Mutations at the interface of a minibinder designed against HndA

The binder covers a surface of NADP-reducing hydrogenase subunit HndA, from Planctomycetota, that is built from helices, loops and strands. Aromatic and aliphatic side chains lie there among polar and charged ones. All structures and binding effects described here are computational predictions, with no experimental measurement behind them.

Target sequence: MAERILTDKMIEEIRAFIPRYPSKQAVTVPALHIVNEHLRCVPRQAVVEIAQILELHPSQVQDTLTFYGYFKQDAPGGKCRVWVCRSIACALRGADELLEHLEHKLHVKAGETTPDGRISLEYAECLGACEHAPCILANDDLHQSVSPEQAEQLVASVK

Starting binder, 87 residues: GRRREKRILRYDFPYLIDRLESREGPFSRNEREMYRESLDRASQLGGRREASRIMRLLERLLTGEEDPESIRRIKEEIEELLRRILR

The predicted pose of the binder on its target:
Amino acid sequence: MAERILTDKMIEEIRAFIPRYPSKQAVTVPALHIVNEHLRCVPRQAVVEIAQILELHPSQVQDTLTFYGYFKQDAPGGKCRVWVCRSIACALRGADELLEHLEHKLHVKAGETTPDGRISLEYAECLGACEHAPCILANDDLHQSVSPEQAEQLVASVK
Amino acid sequence: GRRREKRILRYDFPYLIDRLESREGPFSRNEREMYRESLDRASQLGGRREASRIMRLLERLLTGEEDPESIRRIKEEIEELLRRILR
């Protein structure tokens, strides 16, 4: 049985970047994104396989992965990544209380994923919508002026 | 450390430019969050002023409301600021 984790499609997508970039090392971030889009994390075996494709040492790929807090490695991130803004403007409008409220309701801390795999709770320094604080980013959907009740409804609706 | 973080940012530069040159639509908010993380880490290495300026310029591009000449100037300024961080 092959222990390979990258599918032929993923490998094809990664290789397609190679001729467009000035070096194979520059393809590392696109490769991490490709794997993360399919698996919602970048497992250690994927790091090894990316390194083989790009002719890099696994530590070079791991260093890039570790640099970005966006990527998870040990287990898939939640189907919905929920980012609570912690900017100064959002903090003045109750963002810390909102984050604490969600931590209580979901029984996780920021940076963690619910045991059922639905929600990863995160915090961000600024989501770019300070005029409408507090803000939550749910995957690619920005929610503004969010009450605790609205945040509960949002996380409850994720399948 | 600092030297290693700059090497990582240096190799990410082509991807950042690739995304800035895409004209099919604004960056996704997840892509913006990844850029924010890269720039926040660069700011810890002494590039904070440059990183904050880049973030504000990216926000203008994300609206999609800039005319083509302004977009060109914004991209050129972002590129110069990245070079200064990566020095």

Each design is made from the best one so far, called the incumbent, and is compared with it.

Design 1 changes D to Y at position 18, in binder helix 1, and S to K at position 28, in the following loop. The starting binder cannot be placed reliably on the target, so neither original residue has assignable contacts. The variant is inferior by the score and is discarded. Its placement is also uncertain, which leaves no structural explanation.

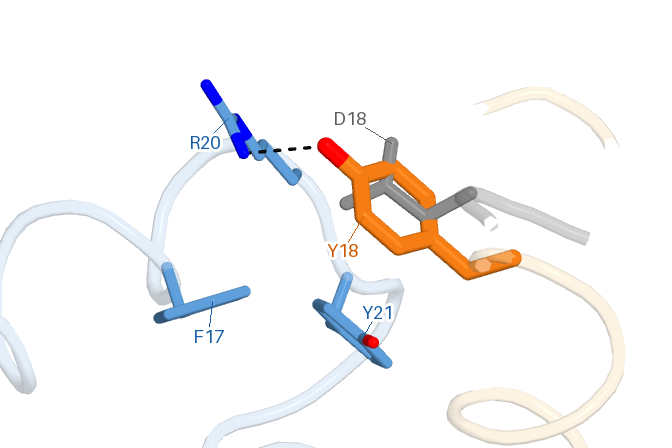
D to Y at binder position 18, with the old side chain in gray, the new one in orange, and target F17, R20 and Y21 in blue. Dashes in these pictures mark polar contacts in a single prediction; the description keeps to bonds found in a majority of the models.

Design 2 makes three mutations in helix 1 of the same unplaced binder: I to V at position 8, Y to F at position 11 and P to R at position 14. Predicted binding is reduced. No dependable binding mode emerges to show why, and the starting sequence remains the incumbent.

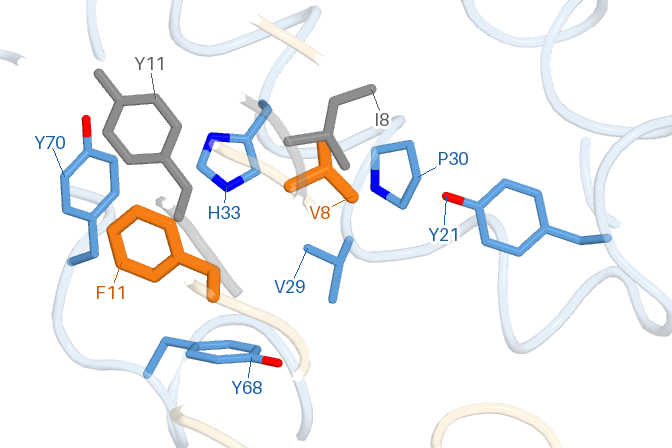
Y to F at binder position 11 and I to V at position 8, with target Y21, V29, P30, H33, Y68 and Y70.

Design 3 also alters helix 1 residues whose contacts are undefined, changing I to N at position 8, Y to L at position 11 and D to F at position 12. It is far superior by the score and becomes the incumbent. The binder now has a defined position. Its N8 hydrogen bonds to target D63 and T64, rests against F67 and makes a backbone hydrogen bond to Y68. Binder L11 lies against target Q25 and A26, and binder F12 against target Y68. A polar anchor beside two hydrophobic contacts plausibly fixes the register of the helix, although the three contributions cannot be separated.

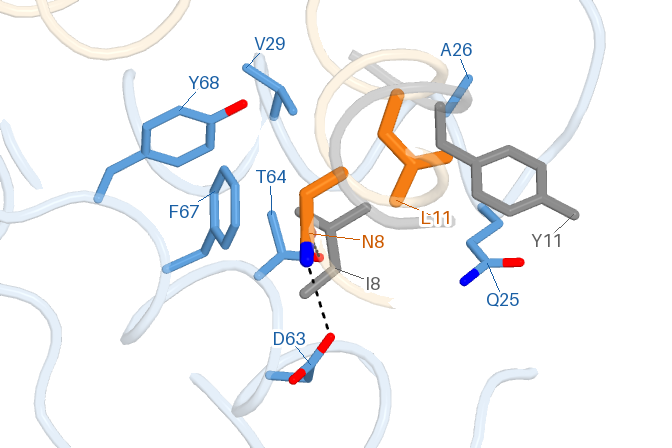
I to N at binder position 8 and Y to L at position 11, with target Q25, A26, D63, T64, F67 and Y68.

Design 4 changes D to L at position 18. In the incumbent, this aspartate forms a salt bridge with target R20 and both touches and hydrogen bonds to target Y21. The mutation is predicted to destabilize the complex greatly and is dropped. The binder can no longer be placed with confidence. Leucine supplies neither a charge nor a side-chain hydrogen bond, so these polar interactions probably help to hold helix 1 on the target.

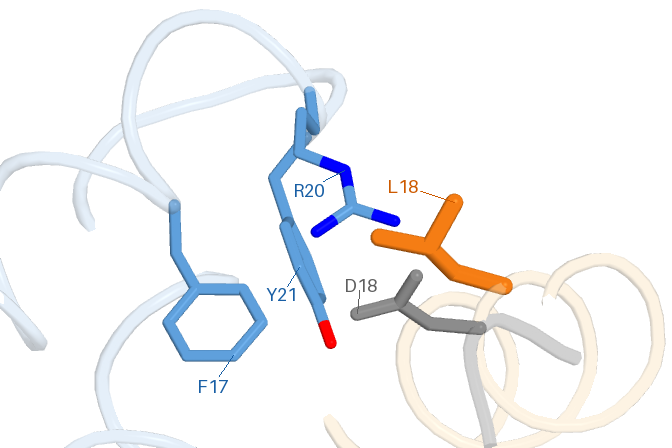
D to L at binder position 18, with target F17, R20 and Y21.

Design 5 combines Y to A at position 15, in helix 1, with N to D at position 30, in helix 2. Binder Y15 covers target V29, P30 and H33, while binder N30 touches target W83 and hydrogen bonds to D140 and the backbone of N139. This design is expected to be a much weaker binder, and the incumbent stands. The variant has no reliable placement. Alanine removes a broad packing surface and aspartate would bring a negative charge near target D140, so either could be responsible.

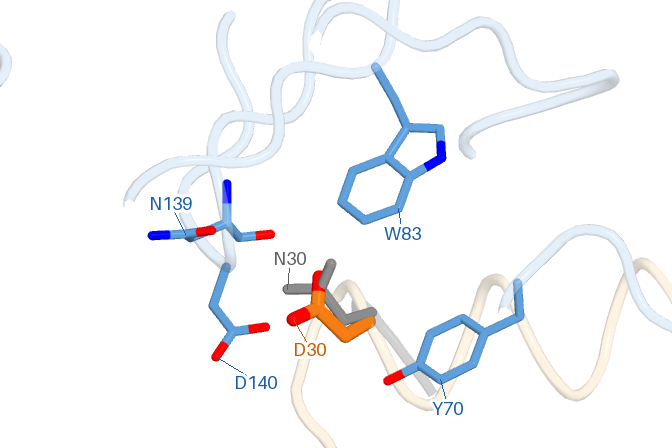
N to D at binder position 30, with target Y70, W83, N139 and D140.

Design 6 changes D to E at position 18, the partner of target R20 and Y21, and S to D at position 38, where helix 2 just grazes target Y68. Predicted binding is greatly reduced, and neither mutation is kept. The binding mode is again uncertain. Glutamate retains the charge but may be too long for the geometry at position 18, or a short acidic side chain may sit poorly beside the target's aromatic ring.

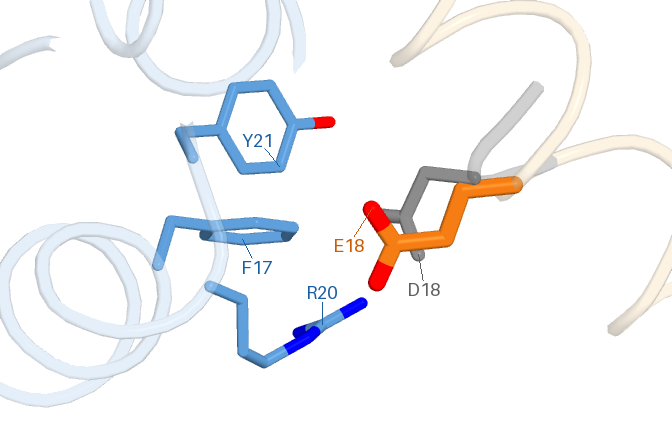
D to E at binder position 18, with target F17, R20 and Y21.

Design 7 changes S to N at position 38, at the edge of target Y68, and R to G at position 41, also in helix 2. Binder R41 lies against target F67 and hydrogen bonds to its backbone. The result is far inferior by the score and is set aside. No new contacts can be assigned with confidence. Glycine removes the side chain and tends to weaken helices, which makes it a plausible cause, but the asparagine may contribute.

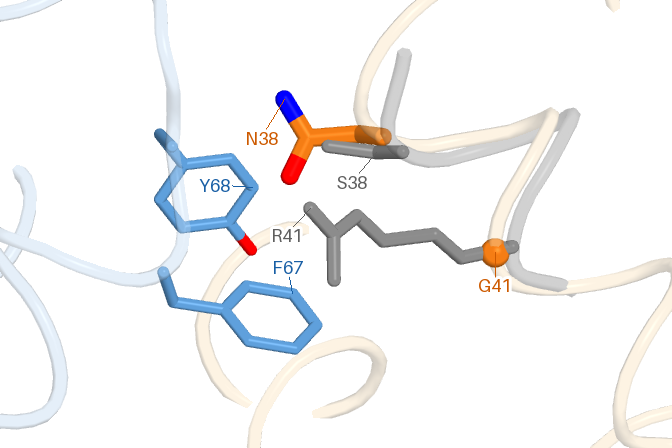
S to N at binder position 38 and R to G at position 41, with target F67 and Y68.

Design 8 changes N to R at position 30, where the asparagine meets target W83, N139 and D140. Predicted binding is improved, and the mutation is carried forward. Binder R30 packs against target W83 and N139, keeps the backbone hydrogen bond to D140 and adds a salt bridge with it. Pairing a positive charge with this carboxylate is the likely source of the gain.

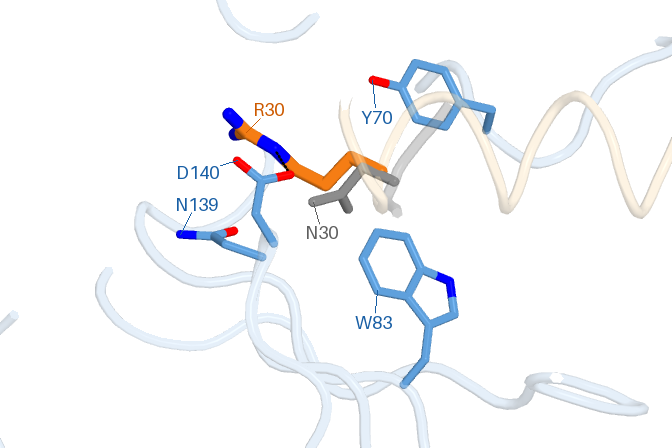
N to R at binder position 30, with target Y70, W83, N139 and D140.

Design 9 changes E to R at position 59, in helix 3, and E to R at position 80, in helix 4. The first glutamate brushes target L127, and the second has no persistent target contact. The pair is predicted to destabilize the complex and is not retained. Neither arginine engages the target steadily, and binder R30 loses its backbone hydrogen bond to target D140. The large shift in charge may act indirectly, but the local contacts do not explain the result.

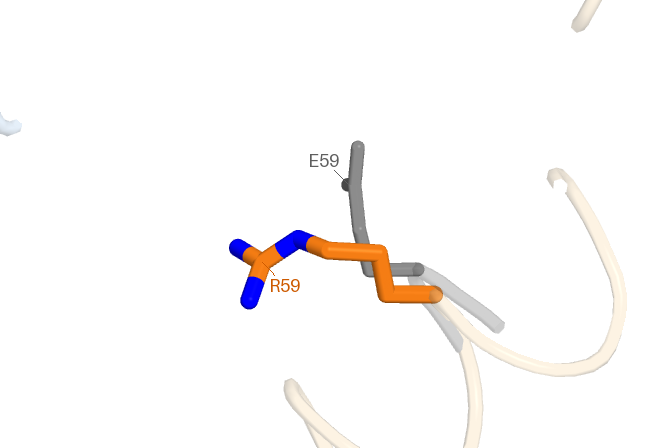
E to R at binder position 59, with no target residue near enough to be drawn.

Design 10 changes P to Y at position 14 and E to R at position 21, both in helix 1. The proline rests on target Y21 and P22, whereas the glutamate makes no lasting contact. Predicted binding is essentially unchanged, so the incumbent stays. Binder Y14 keeps the proline's partners and also reaches target A26, while binder R21 finds no steady partner. Binder L9 gains contact with target F67, but binder R4 loses its interactions with target D63, T66 and F67. These gains and losses may cancel.

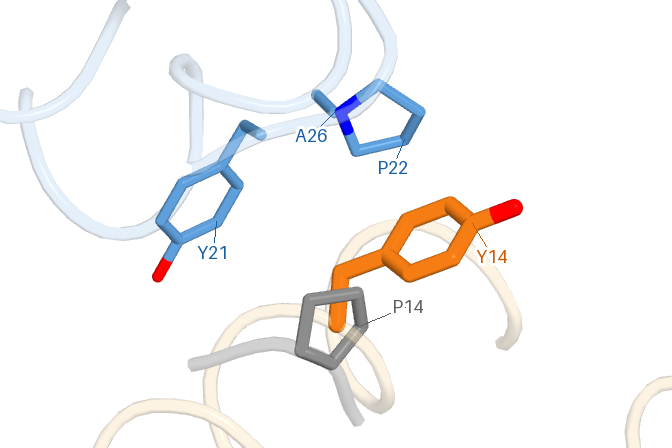
P to Y at binder position 14, with target Y21, P22 and A26.

Design 11 pairs R to K at position 41 with E to R at position 59. The original arginine packs and hydrogen bonds at target F67, and the glutamate lightly touches target L127. A weaker binder is expected, and the design is discarded. Binder K41 keeps the packing without the hydrogen bond, and binder R59 has no stable contact. Binder R29, R30 and E33 also lose interactions around target D140 and W83. The mutation at position 59 is shared with design 9 and is therefore suspect, though it is not isolated in either.

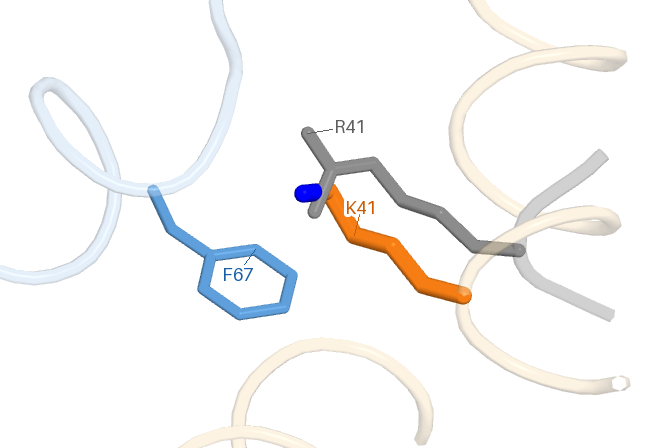
R to K at binder position 41, with target F67.

Design 12 changes E to P at position 33, where helix 2 touches target W83, and R to K at position 41, beside target F67. It is superior by the score, and both mutations pass into the incumbent. Binder P33 sits against target W83 and L137, and binder K41 still lies on target F67. Binder R30 gives up target W83 but gains packing with D140 and a backbone hydrogen bond to Y70. Binder E31 now reaches target H33, while binder R29 leaves target L142. A compact nonpolar ring probably suits the hydrophobic strand residues better than a carboxylate does, and lysine at position 41 is at least tolerated here.

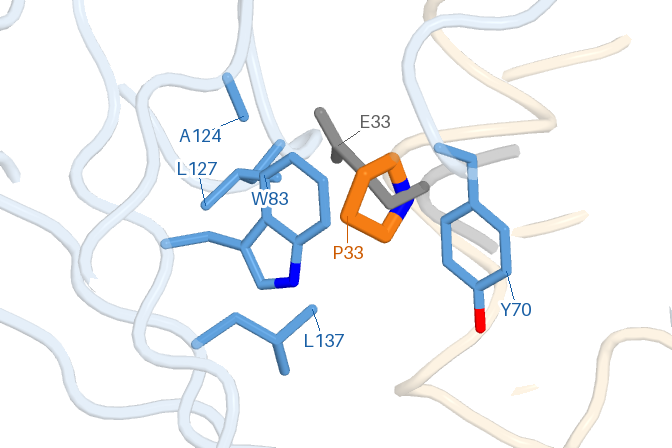
E to P at binder position 33, with target Y70, W83, A124, L127 and L137.

Design 13 combines P to Y at position 14, against target Y21 and P22, with R to Y at position 32, in helix 2. The arginine touches target L127 and hydrogen bonds to its backbone. Together the mutations are predicted to stabilize the complex, and both are kept. Binder Y32 lies across target L127 and G128, and binder Y14 adds target A26. Binder L9 gains and R4 loses contacts as in design 10, while binder R29 returns to target L142 and binder K41 hydrogen bonds to the backbone of target F67. Since design 10 is neutral, the likelier contributor is binder Y32, whose flat ring may fit well over the glycine-containing loop, although the backgrounds differ.

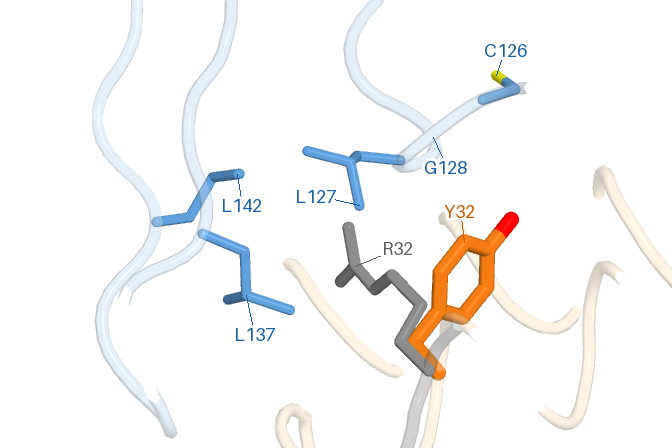
R to Y at binder position 32, with target C126, L127, G128, L137 and L142.

Design 14 changes F to R at position 12, in helix 1, and E to D at position 37, in helix 2. Both original residues pack against target Y68, and the glutamate also hydrogen bonds to the backbone of target G69. Predicted binding is reduced, leaving the incumbent in place. Binder R12 still contacts target Y68, but binder D37 hardly reaches it and lacks the hydrogen bond. Packing on target F67, H33 and F71 is lost elsewhere. Replacing an aromatic ring with a charge and shortening the acid may loosen both helices around this tyrosine.

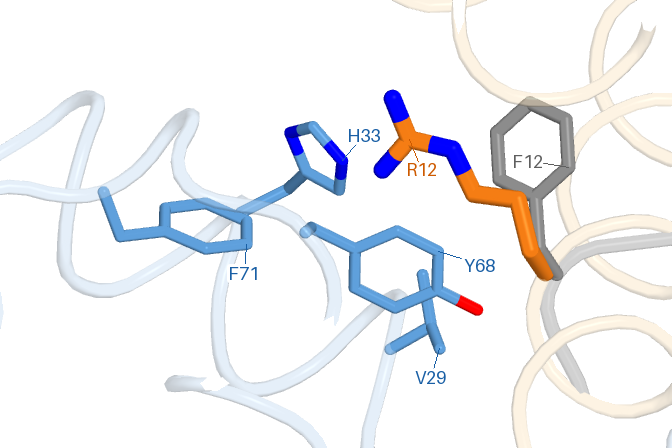
F to R at binder position 12, with target V29, H33, Y68 and F71.

Design 15 changes K to I at position 6, a helix 1 site without steady target contact, and S to E at position 38, which only skims target Y68. It is expected to be a stronger binder and replaces the incumbent. Binder I6 also makes no steady contact, whereas binder E38 packs against target Y68. Backbone hydrogen bonds appear from binder F12 to target Y68 and from binder R29 to target D140, although some packing on target A26, G128 and L142 is lost. Glutamate may offer the ring a longer aliphatic stretch than serine, aspartate or asparagine, but every substitution at position 38 comes with another mutation.

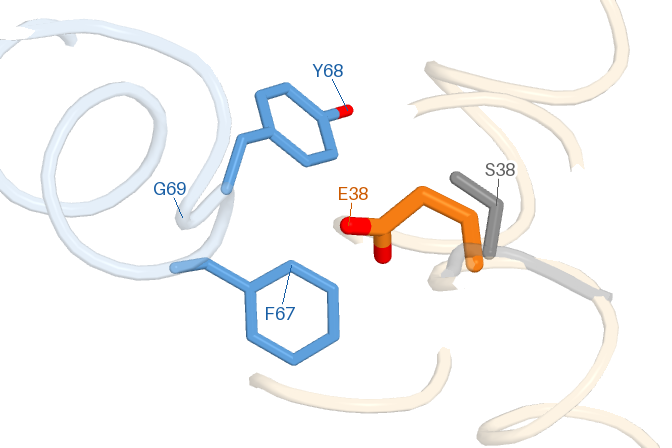
S to E at binder position 38, with target F67, Y68 and G69.

Design 16 changes R to Y at position 30 and E to Y at position 31, both in helix 2. Binder R30 forms the salt bridge with target D140, touches N139 and makes backbone hydrogen bonds to Y70 and D140. Binder E31 rests on target H33, close to the like charge of target E37. By the score, the design is far inferior and is not kept. Binder Y31 packs against target H33 and Y70 and hydrogen bonds to target E37, which looks favorable. Binder Y30, however, loses the salt bridge and the bond to target Y70. That loss probably dominates, though the bulk of two adjacent tyrosines may also matter.

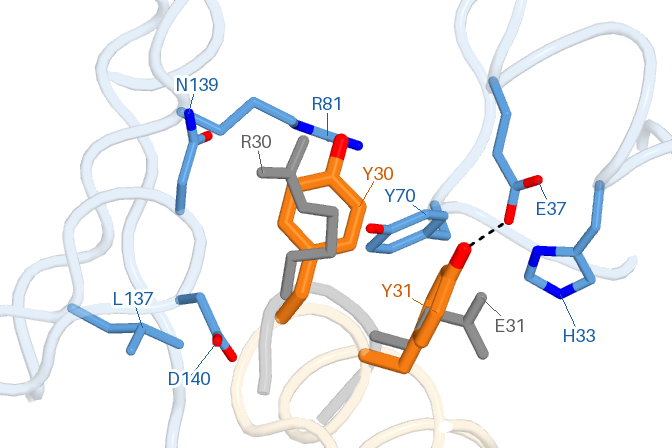
R to Y at binder position 30 and E to Y at position 31, with target H33, E37, Y70, N139 and D140.

The best design overall is design 15, which is far superior to the start by the score and has a confidently predicted interface. It carries the new binder residues I6, N8, L11, F12, Y14, R30, Y32, P33, E38 and K41.

Final sequence: GRRREIRNLRLFFYYLIDRLESREGPFSRREYPMYREELDKASQLGGRREASRIMRLLERLLTGEEDPESIRRIKEEIEELLRRILR

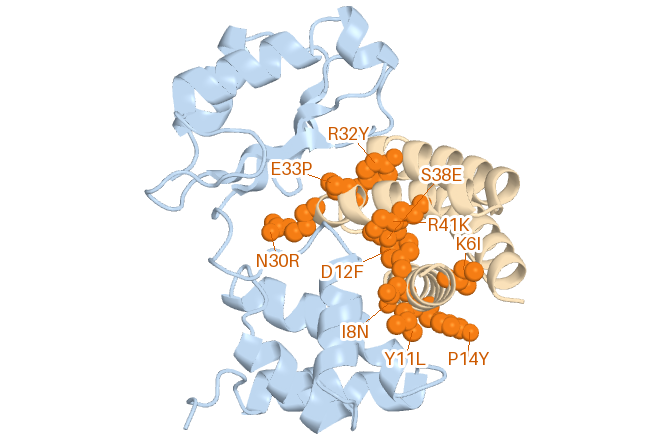
The whole final complex, with the target in pale blue, the binder in pale orange and the side chains that differ from the start as orange spheres.

The predictions favor a binder that surrounds target F67 and Y68 with two helices and secures them with polar anchors. On helix 1, they favor asparagine at position 8 for target D63 and T64, together with hydrophobic residues at positions 11 and 12, a large ring at position 15, and aspartate at position 18 for target R20 and Y21. On helix 2, they favor arginine at position 30 for target D140, an aromatic residue at position 32 over target L127, a compact nonpolar residue at position 33 against target W83 and L137, and long side chains at positions 37, 38 and 41 near target F67 and Y68. Only positions 18 and 30 are tested by single mutations, so the other preferences are inferred from combinations. The predictions argue against leucine at position 18 and, less directly, against glutamate there, aspartate or tyrosine at position 30, removal of side-chain bulk at position 15 or 41, and arginine at position 12 or 59.